Interviewer: The target is a transcriptional regulator from Staphylococcus: MQMLELSRLDRKKLEEYISNFELYKRELRFTEYLIMENHEPDNVEGGQSNMVGRPVEAEVIKKNEDKKYRHLNDVVSGVQRLYDNSDLDTQELIRLRYWECPIGACEWKDIANHFCVSEAVIYRRRAAMLNELAKYIGYV

The starting minibinder is: MTLEERLEQALRNYARARRRLMEELERVEASGGRKGPSFRDALREYRRALRVVAALRRIRAIRSQ

Computed backbone of the complex, before any changes:
């Protein structure tokens, strides 16, 4: 059976998802707020009026933010699941490479030295990790 | 400007307004509190920017028929 291989562009995009995890969590929380705000009662503080286009504006915001919400939720939950299901070494790799990235200590050579393995071993760990992430988020 | 150029500009304005609103909400949450005039202005500008995008998309859809 042929396995689906990730292209170079696919790998770059998946790495961006990991790197931007905290930003995406902020965006997800904000998107949830925008969706919930459109469901608040008409007597919300701030003097809502029918002339502000309440029904049409609410539908436009909901349609736009629901699409963004679904995407962000898939990415955030996928990265969270990747991290939580990874062993301690892979969790540390994720933190060093993508989240903390200490100056002079987060290049792949530095990470291989940190784990006392070859770069080839680290590149194989990266490939396996990205394949799992693709599976968790439905990245086809 | 062409319709496509207008839409691109409107999308950039929408993204800016959306980001500003997010920042204002975070400030409100960090302060424990109240949605003041700055937050309400940001919300108004976000809604305006989104309406412009929606209007331009509708015009483009009509022209493509």
């Amino acid at each position: 059976m042929q396995m689906l291989e990730l292209s170079r562009l696919d790998r770059k995009k998946l790495e961006e998802y990991i790197s931007n995890f905290e930003l995406y969590k902020r965006e997800l929380r904000f998107t949830e707020y925008l969706i919930m705000e459109n469901h608040e009662p008409d007597n919300v503080e701030g003097g809502q009026s029918n002339m502000v286009g309440r029904p049409v504006e609410a539908e436009v915001i909901k349609k736009n933010e629901d699409k963004k919400y679904r995407h962000l939720n898939d990415v955030v939950s996928g990265v969270q699941r990747l991290y939580d299901n990874s062993d301690l070494d892979t969790q540390e790799l994720i933190r060093l490479r993508y989240w903390e990235c200490p100056i002079g200590a987060c290049e792949w050579k530095d990470i291989a030295n940190h784990f006392c393995v070859s770069e080839a071993v680290i590149y194989r760990r990266r490939a396996a990790m990205l394949n799992e992430l693709a599976k968790y988020i439905g990245y086809v | 400007m062409t319709l496509e150029e207008r839409l691109e500009q409107a999308l950039r304005n929408y993204a800016r307004a959306r980001r500003r609103l997010m920042e204002e909400l975070e400030r409100v949450e960090a302060s424990g509190g109240r949605k003041g005039p700055s937050f309400r202005d940001a919300l108004r500008e976000y809604r305006r920017a989104l309406r412009v995008v929606a209007a331009l998309r509708r015009i483009r859809a009509i022209r493509s028929q």

Designer: All structures and outcomes here are computed predictions, untested by experiment.

Interviewer: Tell me if L50V in the binder compromises predicted binding.

Designer: No, predicted binding is about the same. On the binder's second helix, L50 rests against target V60 and I61, and valine keeps only I61, apparently at little cost. The starting design remains the current lead, the basis for the next candidate.

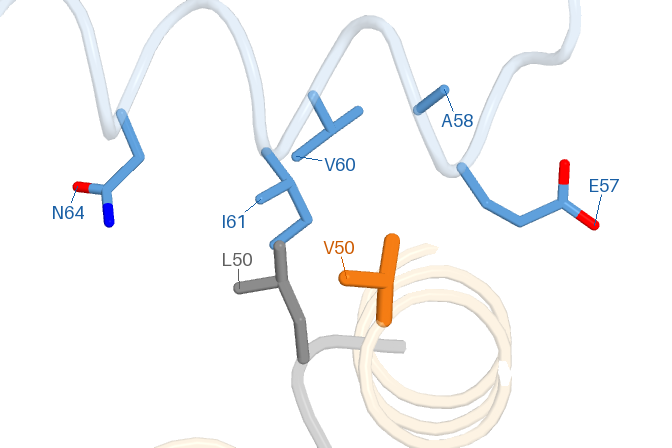
L50V near target E57, V60 and I61, with the old side chain gray, the new one orange and target residues blue. Dashes in these pictures mark polar contacts in a single prediction; a bond that most other predictions lack is treated as absent in the text.

Interviewer: Does the candidate with R18W, E26Q and R47E gain or lose affinity?

Designer: It loses a great deal of predicted affinity and has no reliable pose. On the first helix, binder R18 forms salt bridges with target E27 and E65, and binder E26 with target R26. Neutral replacements cannot make these, and R47E puts an acid near target E37 and E57. Any of the three could be responsible.

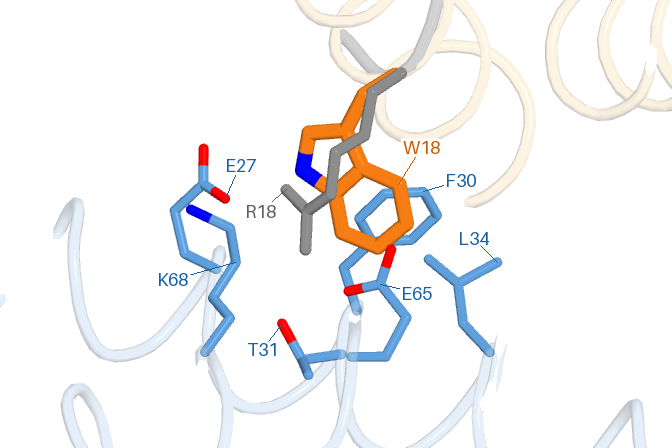
R18W laid onto the earlier pose, among target E27, F30, T31 and E65.

Interviewer: Do L25H, Y46P and L50E leave less affinity than the current lead has?

Designer: Yes, far less is predicted, with no credible placement. The original residues cover a hydrophobic stretch of the target: F30, Y33, L34, V60 and I61. Histidine and glutamate probably suit it poorly, and proline may break the second helix, but their effects can't be separated.

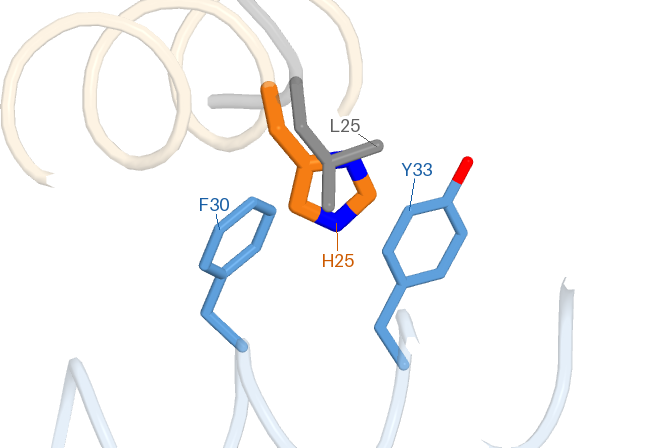
L25H beside target F30 and Y33.

Interviewer: Tell me if L50A compromises binding.

Designer: It doesn't; it strengthens predicted binding, and this becomes the current lead. Alanine keeps target V60 and I61 and adds E57. Binder Y14, M22 and R51 also gain packing against target N64, R26 and E57, respectively. A methyl group may let the helices settle closer than branched leucine or valine allows.

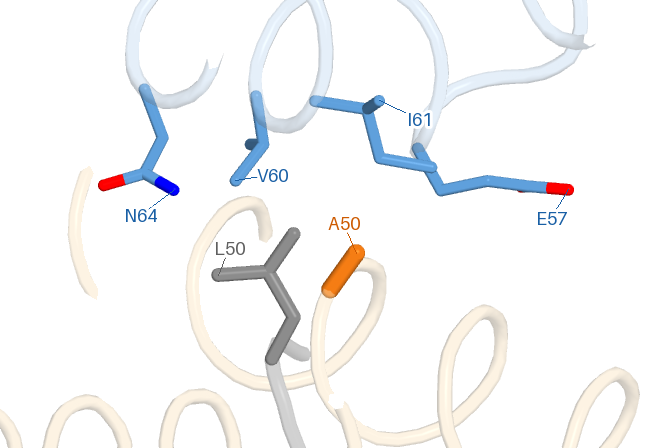
L50A with target E57, V60, I61 and N64.

Interviewer: Tell me whether Y14E gains or loses affinity.

Designer: It loses predicted affinity, so tyrosine stays. From the first helix, Y14 lies against target N64 and hydrogen-bonds to it and to E65. Glutamate holds no lasting contact, the pose shifts, and binder M22, Y46 and A50 each lose some packing. The acid is probably too short, and target E65 may repel it.

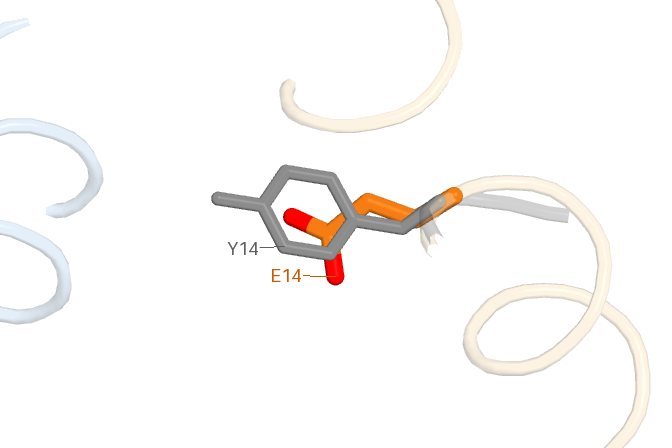
Y14E, with the old binder laid onto the new pose and no target residue close enough to draw.

Interviewer: Does the candidate with R18M, E26R and E29Y retain less affinity?

Designer: Yes, much less in the prediction, which finds no dependable pose. Methionine cannot replace binder R18's salt bridges or its hydrogen bond to target T31. E26R puts a positive charge near target R26, while binder E29 has no stable contact to lose. Either of those first two changes could plausibly hurt.

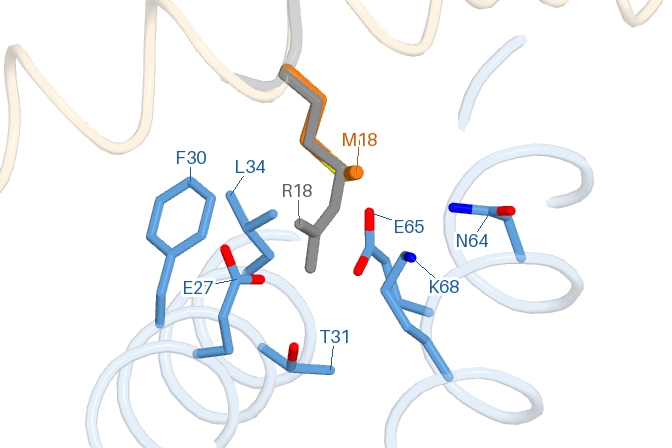
R18M laid onto the earlier pose, near target E27, F30, T31 and E65.

Interviewer: Tell me if R47A compromises binding.

Designer: Yes, predicted binding is severely compromised, and the binder can't be placed reliably. In the current lead, R47 reaches from the second helix to lie against target E57. Alanine removes both reach and positive charge beside that acid, though this one contact doesn't explain so large a loss.

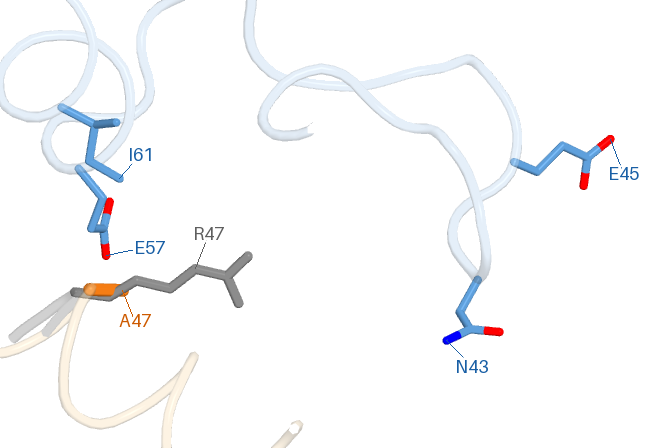
R47A with target N43, E45, E57 and I61.

Interviewer: With R18T, A50L and R51W, is affinity gained or lost?

Designer: Predicted affinity falls sharply, with no trustworthy pose. Threonine lacks the length and charge to bridge target E27 and E65, tryptophan cannot keep binder R51's salt bridge to target E57, and leucine undoes the helpful alanine. All three may contribute.

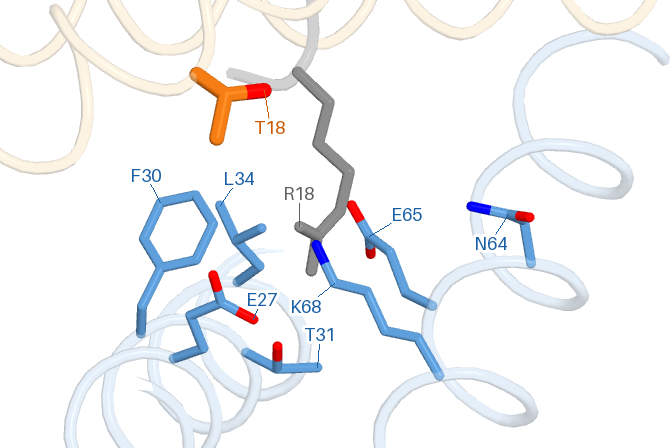
R18T among target E27, F30, L34 and E65.

Interviewer: Do Y14F, R18Y and K35R leave less affinity than the current lead has?

Designer: Yes, far less is expected, and no convincing pose emerges. Y14F removes the hydroxyl available to target N64 and E65, and R18Y removes the charge between target E27 and E65. In the binder's loop, K35R keeps its charge but alters a hydrogen-bond partner of target Y33. The blame can't be assigned to one.

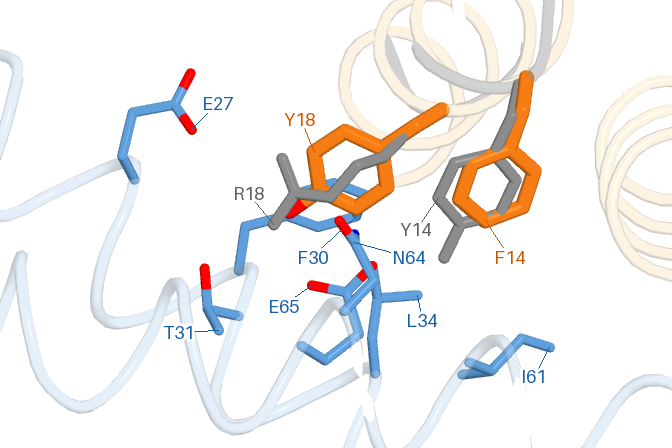
R18Y and Y14F laid onto the earlier pose, near target E27, F30, N64 and E65.

Interviewer: Tell me if Y46F, R47H and R57A compromise binding.

Designer: No, modelled binding is about level, so the current lead stays. Phenylalanine still covers target L34 and I61 without the hydrogen bond to E65. Histidine only grazes target H39, E57 and I61, and R57A removes a positive charge near target K63. Binder Y14 and K35 each lose a hydrogen bond, and A50 loses target V60. Reduced repulsion might offset these losses.

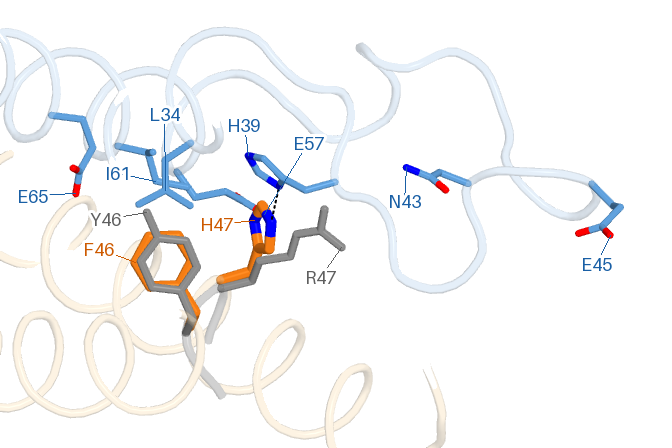
R47H and Y46F with target L34, H39, E57, I61 and E65.

Interviewer: Does the candidate with R19Y, L21T and L25F gain or lose affinity?

Designer: It gains greatly in predicted affinity and becomes the current lead. All three sit on the first helix. Position 19 has no persistent contact before or after, T21 still meets target F30, and F25 keeps target F30 and Y33. Binder E29 gains a salt bridge to target R29, K35 trades its hydrogen bond with target Y33 for packing, and binder Y14 and M22 each lose a contact. Phenylalanine may fit the two target rings better than leucine does, but no mutation earns the credit alone.

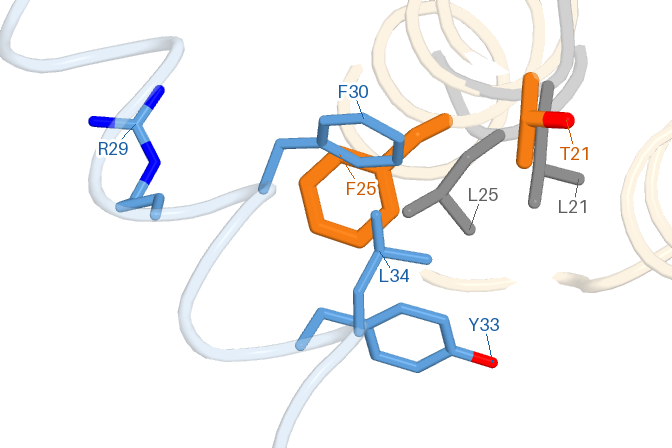
L25F and L21T beside target R29, F30, Y33 and L34.

Interviewer: Does F25Y retain less affinity than this new lead?

Designer: No, it retains about the same predicted affinity, and phenylalanine stays. Either ring lies against target F30 and Y33, so the hydroxyl seems to add little. Binder Y14 gains a hydrogen bond to target E65, while binder E29 loses its salt bridge.

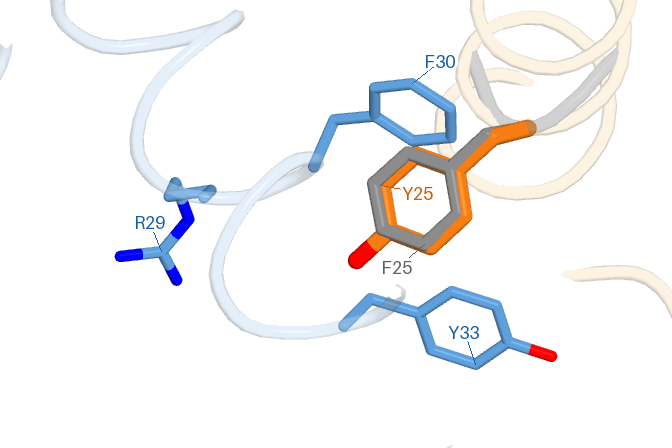
F25Y beside target R29, F30 and Y33.

Interviewer: Tell me if R18K, K35P and R57A compromise binding.

Designer: Yes, predicted binding is badly compromised. Lysine keeps the salt bridge to target E27 but loses F30, T31, L34 and E65. Proline only brushes target Y33, and A57 loses a faint contact with target V60. The pose shifts, bringing binder Y19 onto target L23 and E27 and taking binder Y46 off target I61 and E65. Charge alone may be insufficient at position 18, though the other mutations cloud that reading.

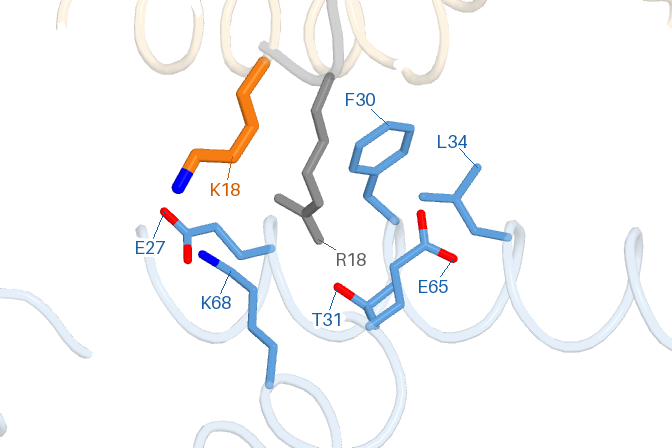
R18K among target E27, F30, T31 and E65.

Interviewer: Tell me whether A54W gains or loses affinity.

Designer: It loses computed affinity. On the second helix, alanine sits against target V56, whereas tryptophan meets V60. Despite some gains elsewhere, binder R18 loses its salt bridge to target E27, and A50 loses target E57. The bulky ring may nudge the binder out of register.

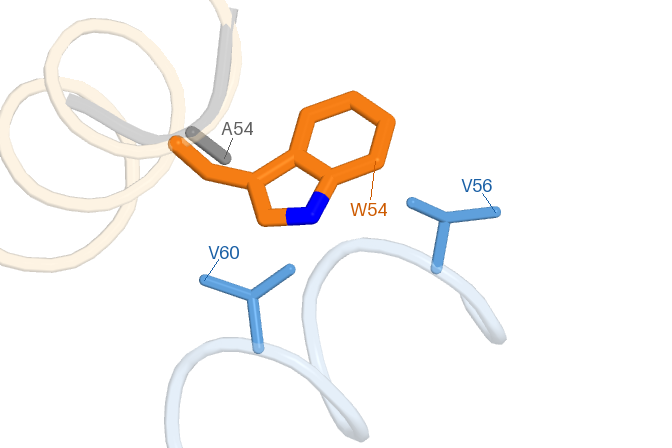
A54W near target V56 and V60, with the old binder laid onto the new pose.

Interviewer: Does R57W retain less affinity than the current lead?

Designer: Yes, it is predicted to retain less. Binder R57 only skims target V60, while tryptophan presses against V60 and N64. But binder Y14 loses its packing on that asparagine, and R18 loses target L34 and the E27 salt bridge. Extra local contact seems to come at the expense of more valuable interactions.

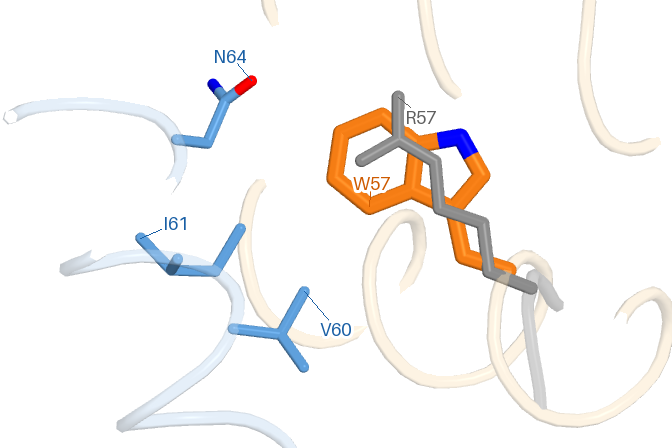
R57W near target V60, I61 and N64, with the old binder laid onto the new pose.

Interviewer: Tell me if E29R compromises binding.

Designer: Yes, modelled binding weakens. The first-helix glutamate forms a salt bridge with target R29. Arginine still touches that residue but sets like charges together, the likely cause of the loss. Binder E26 also switches its salt bridge from target R26 to target R29.

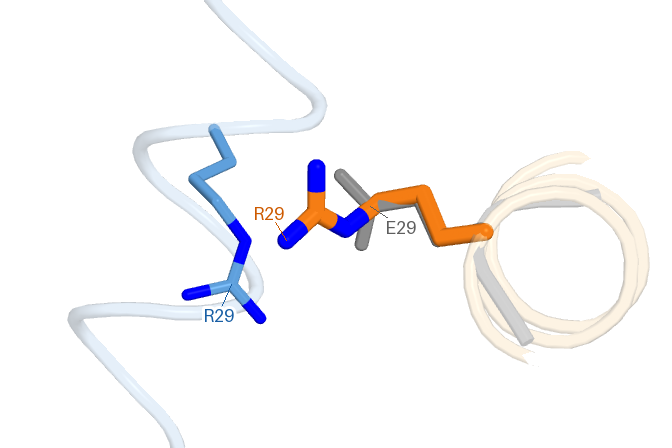
Binder mutation E29R beside target R29.

Interviewer: Do R18T, F39R and R51W gain or lose affinity?

Designer: They lose heavily in predicted affinity, leaving the pose uncertain. The original arginines pair with target E27, E65 and E57, and F39, on the second helix, lies against target Y33. The candidate removes charges facing acids and adds one facing a ring, and each could be a mismatch.

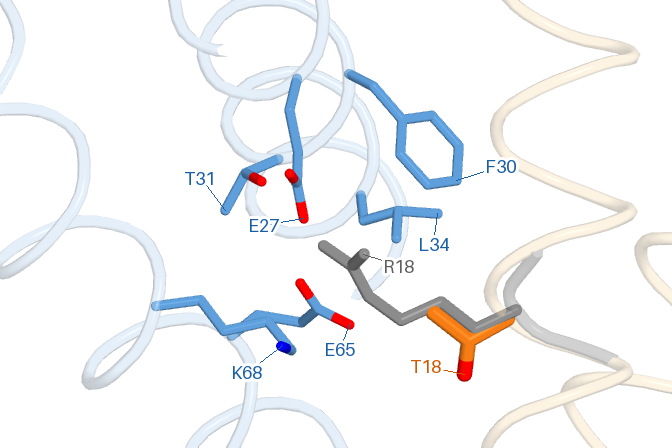
R18T laid onto the earlier pose, near target E27, F30, T31 and E65.

Interviewer: Which design is best overall?

Designer: The one carrying R19Y, L21T, L25F and L50A, which has a confidently modelled interface and far better predicted binding than the start: MTLEERLEQALRNYARARYRTMEEFERVEASGGRKGPSFRDALREYRRAARVVAALRRIRAIRSQ

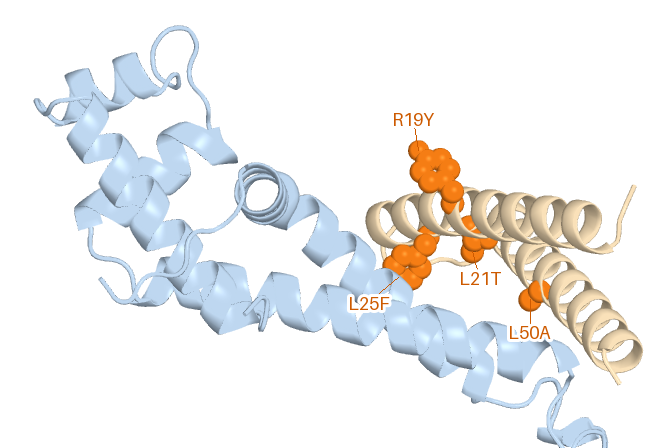
The whole final complex, with the target pale blue, the binder pale orange and side chains that differ from the start as orange spheres.

Interviewer: What does this target want from a binder?

Designer: The predictions favor hydrophobic packing bordered by complementary charges. Binder rings at 25 and 39 cover the target's F30 and Y33 patch, helped by T21 and M22. Another ring at 46 covers target L34 and I61, and Y14 meets target N64. Alanine suits positions 50 and 54, close against the target helix running through V56 and I61.

For charge, they favor binder R18 between target E27 and E65, R47 near target E37, R51 at target E57, and glutamates at 26 and 29 facing the target's arginines. Every candidate replacing R18 or R51 fares far worse, although always with other mutations present. Single mutations argue against an acid at 14, arginine at 29, alanine at 47, and tryptophan at 54 or 57.